Scientist: The target is bacterial ferrous iron transport protein A: MEGRVVLLNGDMVGVRLNDSSYSVFRMIDQLKQVPVEIGDSFIGSLSTTGPQLLLHCRTQQWVEVRIKLARSQIAAKTKRFIRSSTPRLAH

The starting nanobody, numbered sequentially, is: DVQLQASGGGSVQAGGSLRLSCVASQNLSAFFSMGWYRQVPGSQRERVALIYGDFIILAGSVEGRFTISRDNAKNSIYLQMNNLKPEDSAVYYCRAVSDGIYWGQGTQVTVSS

The two are predicted to dock like this:
Amino acid sequence: MEGRVVLLNGDMVGVRLNDSSYSVFRMIDQLKQVPVEIGDSFIGSLSTTGPQLLLHCRTQQWVEVRIKLARSQIAAKTKRFIRSSTPRLAH
Amino acid sequence: DVQLQASGGGSVQAGGSLRLSCVASQNLSAFFSMGWYRQVPGSQRERVALIYGDFIILAGSVEGRFTISRDNAKNSIYLQMNNLKPEDSAVYYCRAVSDGIYWGQGTQVTVSS
């Protein structure tokens, strides 16, 4: 499954999925910084909440994340979710 | 509460070998991932090796020299480090991920030329 980055807030990333739904994840691996930009693509299990291992396509690096919101059909809910989340660094 | 105890560090000459061990306070089935990270003073920690389910990921700089493994019966993961180089000198940390992110105490590896 592929997701394209459409929203960023600190270590929180919002992606639009192939099925036109949305997911939100937090970067877990703060010790290996991956520069995420709007328009980047991630490949992996983007529709399941909890820890996931994703491929960052531009850099071809594996990144561990935690899916917080999975397959939301509503862009406004996704936007509110990511904007209301407090950015933080993973341990 | 998750506790991780790392051990096995030491000093070796370049080309030597060391084996790091990390013992968890609970069954490894409780974790989505476990791995080894290293840090040189003044730098960020970097991922060396990761076990995520059945996937193993090694940093490119250690591929062919390091092997990560686990022993579920002993609640442990291991890092076998062969053909050590001076640039491998660092403090090595064990990490596990479940409902949170957990780190063990560091163990120093020093490789002299």
């Amino acid at each position: 499954m592929e997701g394209r980055v459409v929203l960023l807030n600190g270590d929180m990333v919002g992606v639009r999925l192939n099925d036109s739904s949305y997911s939100v994840f937090r970067m877990i691996d703060q010790l290996k910084q991956v520069p995420v930009e709007i328009g980047d693509s991630f490949i992996g299990s983007l529709s399941t909440t909890g820890p996931q291992l994703l491929l960052h396509c531009r850099t071809q690096q594996w990144v561990e994340v935690r899916i917080k919101l999975a397959r939301s059909q509503i862009a406004a809910k996704t936007k509110r979710f990511i904007r209301s989340s407090t950015p933080r660094l993973a341990h | 509460d998750v506790q991780l105890q790392a051990s096995g560090g030491g000093s070796v000459q370049a080309g030597g070998s060391l084996r790091l061990s990390c013992v968890a306070s609970q069954n490894l089935s409780a974790f989505f991932s476990m791995g080894w990270y290293r840090q040189v003073p003044g730098s960020q920690r970097e991922r060396v090796a990761l076990i995520y389910g059945d996937f193993i990921i090694l940093a490119g700089s250690v591929e062919g020299r390091f092997t990560i493994s686990r022993d579920n019966a002993k609640n442990s993961i291991y890092l076998q480090m062969n053909n050590l180089k001076p640039e491998d000198s660092a403090v090595y940390y064990c990490r596990a991920v479940s409902d949170g992110i957990y780190w063990g105490q560091g163990t120093q590896v020093t490789v002299s030329s």

Colleague: All structures and outcomes here are model predictions, untested by experiment.

Scientist: Briefly: L50I with I101F, and predicted binding?

Colleague: Both together impair it severely, leaving no reliable pose. In the parent sequence, CDR2's Leu50 grazes target Leu53 and Glu64, while CDR3's Ile101 rests against target Ile28. Neither change can be blamed individually.

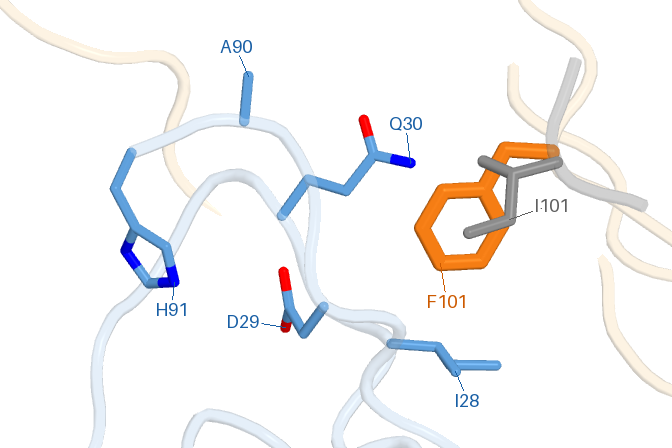
I101F near target Ile28, Asp29 and Gln30, with the old side chain gray, the new orange and target residues blue. The close-ups each come from a single predicted structure, whose polar contacts are dashed; the discussion ignores those that don't recur across predictions.

Scientist: After S33K, does predicted binding go down?

Colleague: Yes, sharply, with no convincing placement. Ser33 in CDR1 hydrogen-bonds to target Glu64. Lysine could pair with that acid in principle, but its long, charged chain may not fit.

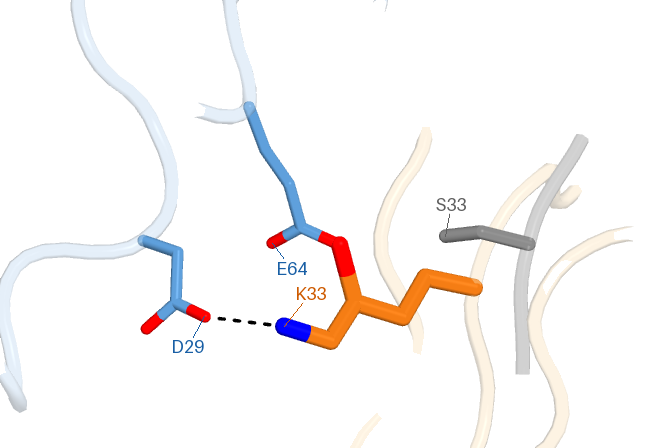
S33K near target Asp29 and Glu64.

Scientist: Does Y52F tend to improve or spoil predicted binding?

Colleague: It seems to do neither, so Tyr52 stays in CDR2. Phenylalanine loses the hydrogen bond to target Pro51's backbone but packs against that residue, and still against Gln52, Leu53 and Glu64. Ring packing apparently suffices here, although binder Tyr37 and Arg47 lose contacts with target Leu31 and Asp29, respectively.

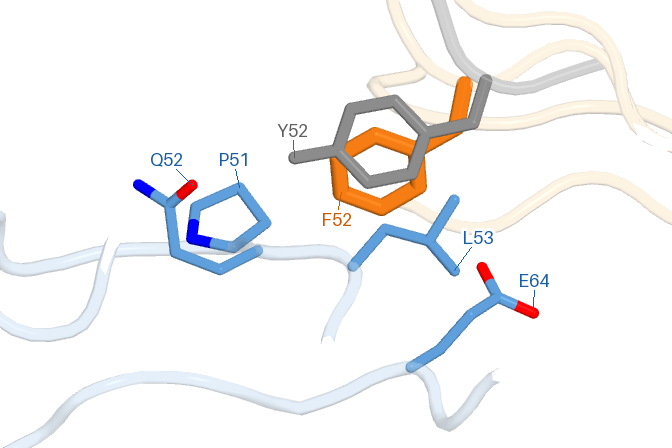
Y52F beside target Pro51, Gln52, Leu53 and Glu64.

Scientist: Consider S33F. Does it raise, lower or preserve predicted binding?

Colleague: It raises it, and joins the parent sequence. Serine's hydrogen bond gives way to a ring lying against target Ile28, Pro51, Gln52, Leu53 and Glu64, probably burying more nonpolar surface. Binder Arg47 switches its salt bridge from target Asp29 to Glu64, and binder Tyr52 trades packing against Glu64 for a hydrogen bond to target Gln52.

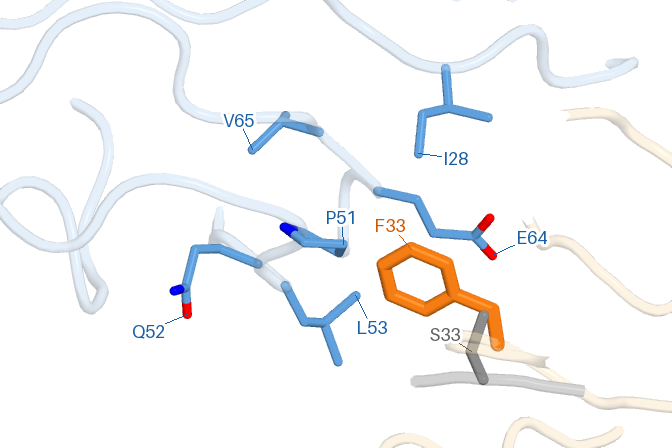
S33F among target Ile28, Pro51, Leu53 and Glu64.

Scientist: Describe the shift in predicted affinity from F32W.

Colleague: It rises, and the change is kept. In CDR1, Phe32 touches only target Pro51, whereas tryptophan also reaches Ile28 and Arg66. That broader coverage seems to outweigh losing binder Arg47's salt bridge to target Glu64 and binder Ser98's backbone hydrogen bond to Arg66.

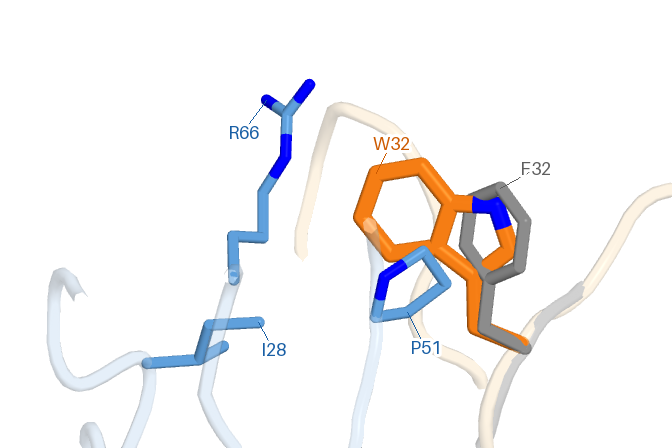
F32W beside target Ile28, Pro51 and Arg66.

Scientist: Would you expect F33R to help the binder engage the target?

Colleague: No, it should hinder engagement badly; no dependable pose emerges. Arginine replaces the ring covering target Ile28, Pro51 and Leu53. As with lysine, a long cation seems unsuited to this largely nonpolar spot, despite target Glu64 nearby.

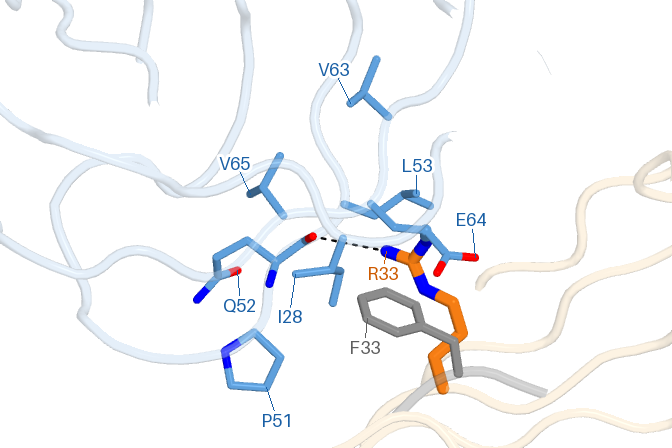
F33R among target Ile28, Pro51, Leu53 and Glu64.

Scientist: Briefly: V97G and predicted binding?

Colleague: It impairs it greatly, and the binder's placement becomes uncertain. Val97 in CDR3 packs against target Ile28. Glycine has no side chain to offer and may also loosen the loop.

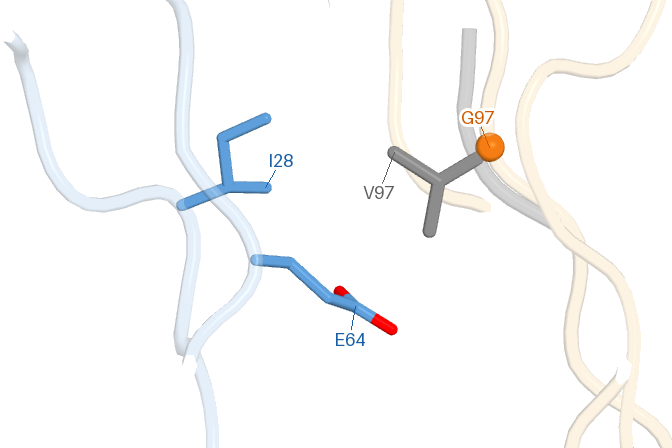
V97G laid onto the parent sequence's pose, near target Ile28 and Glu64.

Scientist: After I101S, does predicted binding go down?

Colleague: Yes, steeply, without a trustworthy pose. Binder Ile101 also leans on target Ile28, and serine is probably too small and polar to replace that greasy contact.

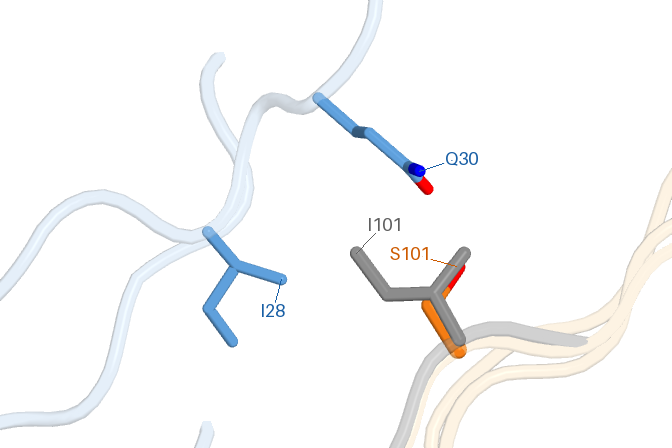
I101S laid onto the parent sequence's pose, near target Ile28 and Gln30.

Scientist: Does D99N tend to improve or spoil predicted binding?

Colleague: Apparently neither, so Asp99 stays in CDR3. It forms a salt bridge with target Arg66, while neutral asparagine makes no lasting contact. The bridge seems dispensable, perhaps because water competes for both charges.

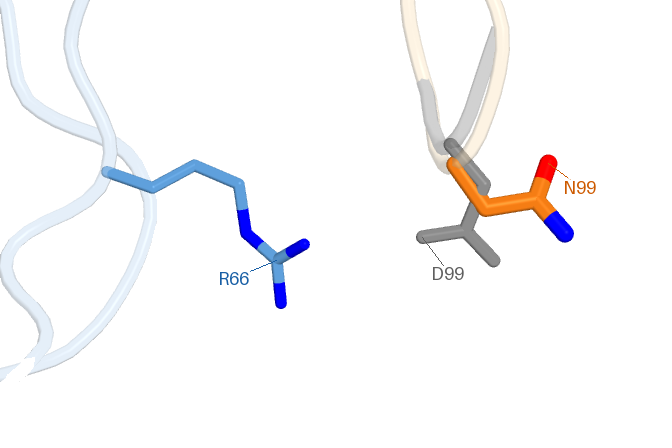
D99N near target Arg66.

Scientist: Consider W32T. Does it raise, lower or preserve predicted binding?

Colleague: It lowers it. Threonine keeps target Pro51 but misses Ile28 and Arg66, and binder Tyr52 loses its hold on Pro51. Binder Tyr37 and Arg47 gain polar contacts with target Glu64, apparently too little to replace the large ring.

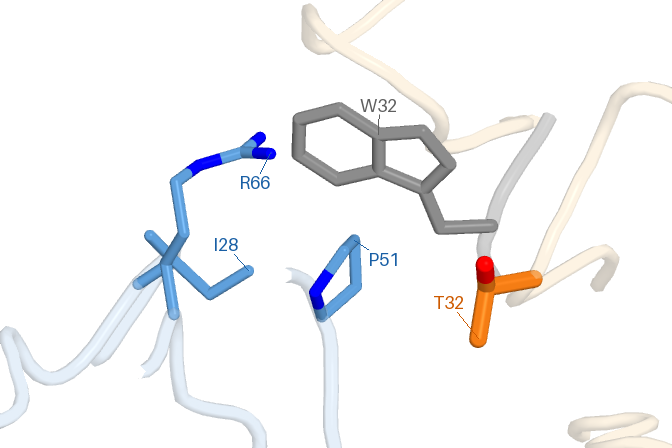
W32T beside target Ile28, Pro51 and Arg66.

Scientist: Describe the shift in predicted affinity from I101E.

Colleague: It falls heavily, with no credible arrangement for the pair. Replacing isoleucine with glutamate would put a charge against target Ile28, which is likely costly to bury.

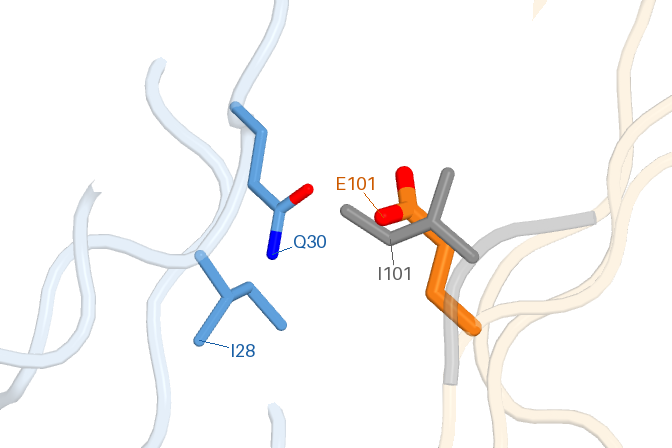
I101E near target Ile28 and Gln30.

Scientist: Would you expect I101H to help engagement?

Colleague: No, it should hinder it severely, again leaving the pose unresolved. Histidine has bulk, but its flat, polar ring is presumably a poor substitute for isoleucine's branched hydrocarbon against target Ile28.

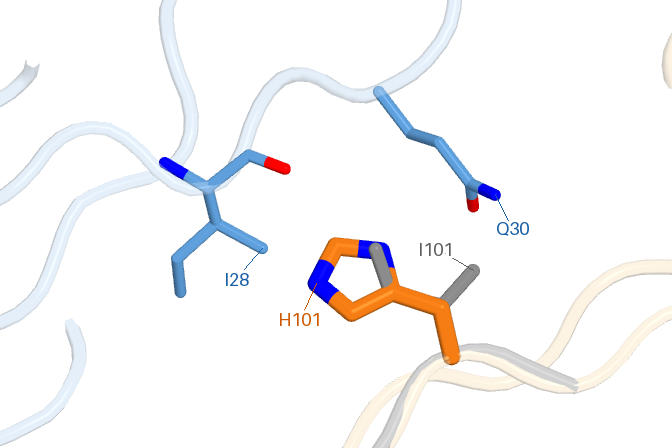
I101H laid onto the parent sequence's pose, near target Ile28 and Gln30.

Scientist: Briefly: R95F and predicted binding?

Colleague: It impairs it drastically, and no clear binding mode remains. Arg95 in CDR3 forms a salt bridge with target Glu64, which phenylalanine cannot do. This charge pair may matter more than binder Asp99's, though the ring's shape could also be responsible.

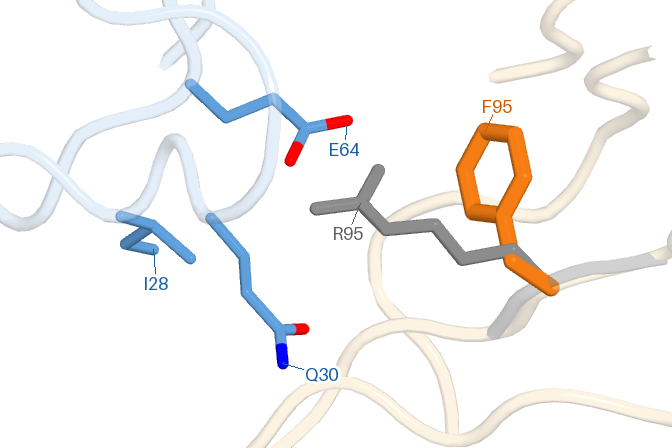
R95F laid onto the parent sequence's pose, near target Ile28, Gln30 and Glu64.

Scientist: After L50E, does predicted binding go down?

Colleague: Yes, a long way, with no secure placement. Binder Leu50 now packs against target Leu53. Glutamate would weaken that nonpolar pairing and might repel target Glu64.

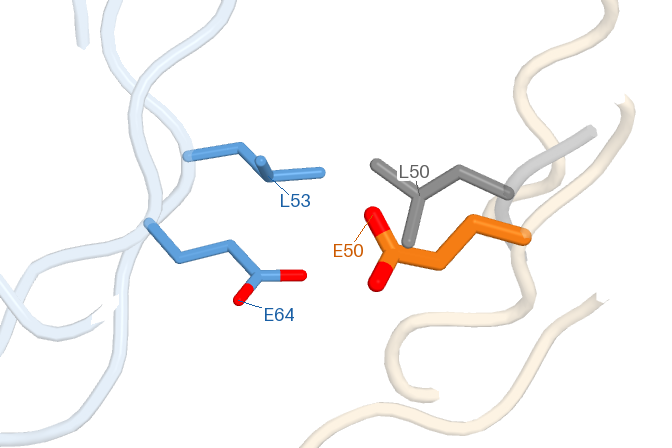
L50E near target Leu53 and Glu64.

Scientist: Does V97H tend to improve or spoil predicted binding?

Colleague: It tends to spoil it badly, and the pose becomes unreliable. With both glycine and histidine faring poorly, the contact with target Ile28 seems to need something compact and hydrophobic like valine.

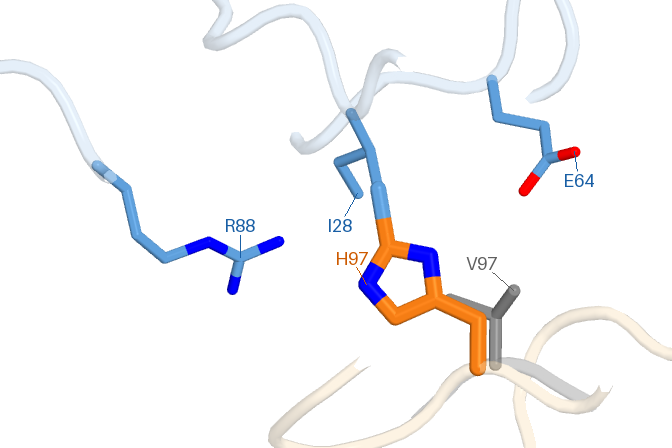
V97H near target Ile28, Glu64 and Arg88.

Scientist: Consider W32R. Does it raise, lower or preserve predicted binding?

Colleague: It lowers it. Arginine touches target Pro51 and hydrogen-bonds to Gln52, but gives up Ile28 and Arg66. Binder Tyr52 again lets go of Pro51. As with threonine, new polar contacts do not appear to compensate.

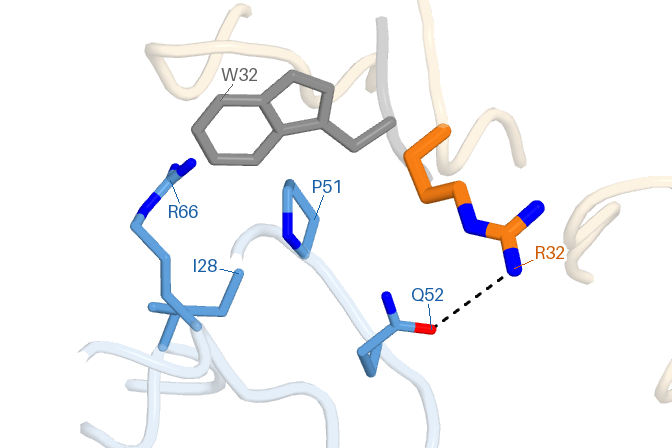
W32R among target Ile28, Pro51, Gln52 and Arg66.

Scientist: Describe the shift in predicted affinity from Y52F on the current parent sequence.

Colleague: This time it falls. Tyr52 now hydrogen-bonds to target Gln52 as well as Pro51's backbone, and phenylalanine loses both bonds while keeping the packing. The hydroxyl seems more valuable alongside binder Trp32 and Phe33, so a neutral change need not stay neutral.

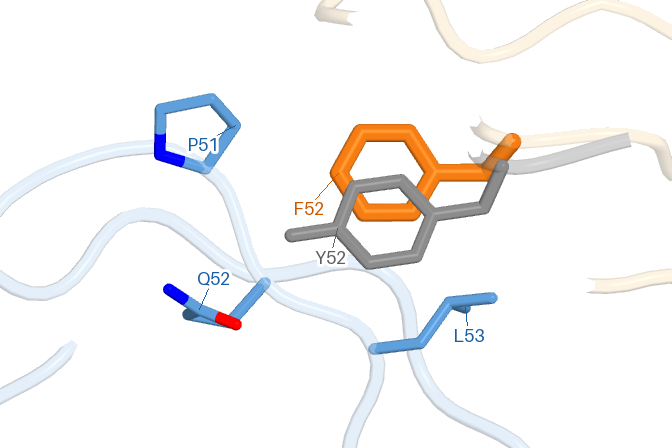
Y52F beside target Pro51, Gln52 and Leu53.

Scientist: Would you expect W32M to help engagement?

Colleague: No, it should hinder it greatly. Methionine retains only target Pro51, and binder Tyr52 loses that residue again, suggesting that hydrophobicity without tryptophan's breadth is insufficient. The contacts do not explain why this mutant fares worse than the threonine or arginine ones.

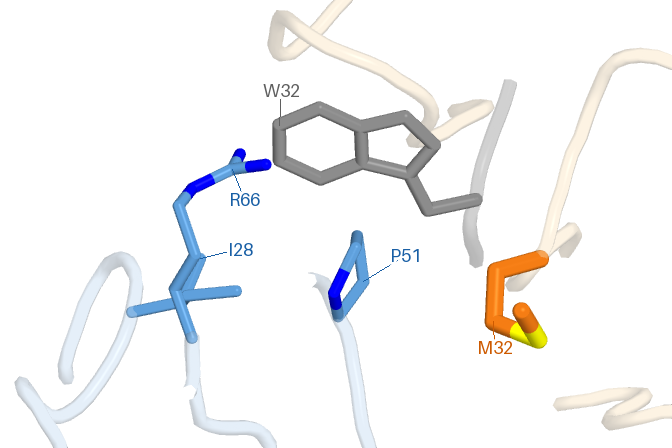
W32M beside target Ile28, Pro51 and Arg66.

Scientist: Briefly: G53R with I57V, and predicted binding?

Colleague: They improve it, and both CDR2 changes are kept. Binder Gly53 has no stable contact, and arginine only brushes target Pro51. Shortening binder Ile57 to valine keeps target Trp62 but gives up Leu53. These contacts do not explain the gain, and neither change can be credited alone.

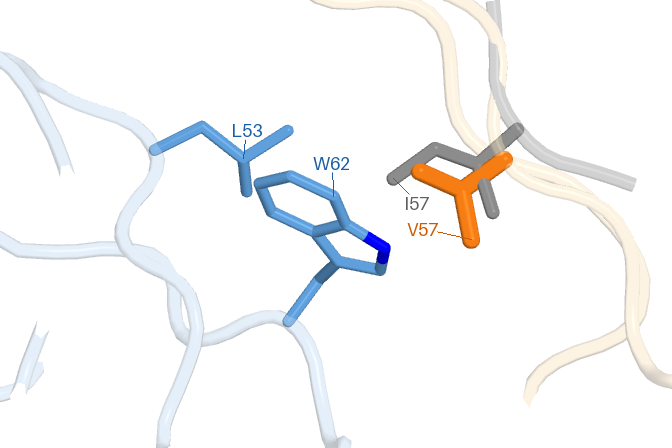
I57V beside target Leu53 and Trp62.

Scientist: Which design comes out best overall?

Colleague: The mutant carrying F32W, S33F, G53R and I57V. It is predicted to bind far better than the starting nanobody, with moderate confidence in its interface.

Its sequence is: DVQLQASGGGSVQAGGSLRLSCVASQNLSAFWFMGWYRQVPGSQRERVALIYRDFIVLAGSVEGRFTISRDNAKNSIYLQMNNLKPEDSAVYYCRAVSDGIYWGQGTQVTVSS

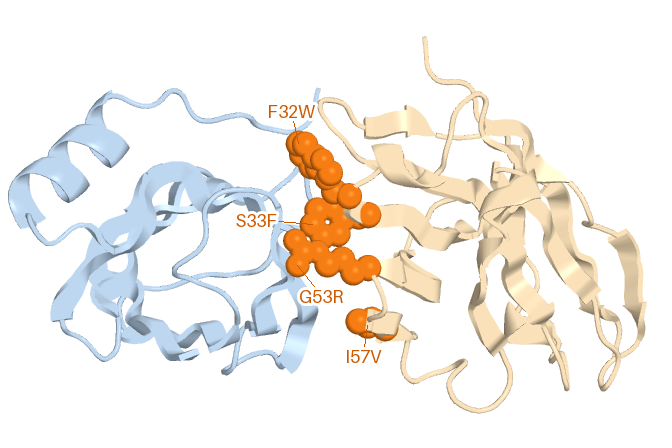
The final complex, with the target pale blue, the binder pale orange and side chains differing from the start as orange spheres.

Scientist: What does this target want from a binder?

Colleague: The predictions favor broad nonpolar packing with a few well-placed polar bonds. In CDR1, that means Trp32 against target Pro51 and Arg66, and Phe33 across target Ile28, Pro51 and Leu53. Target Ile28 also suits branched hydrocarbons, the binder's Val97 and Ile101. In CDR2, hydrophobic Leu50, Phe55 and Val57 cover target Leu53 and Trp62, while framework Tyr37, Arg45 and Trp103 meet target Leu31.

Among polar contacts, the predictions favor keeping binder Tyr52's hydrogen bonds to target Pro51 and Gln52, and binder Arg95's salt bridge to target Glu64; binder Asp99's charge looks optional. They argue against long cations at binder position 33, an acid at 50, glycine or histidine at 97, polar side chains at 101, and giving up the large ring at 32.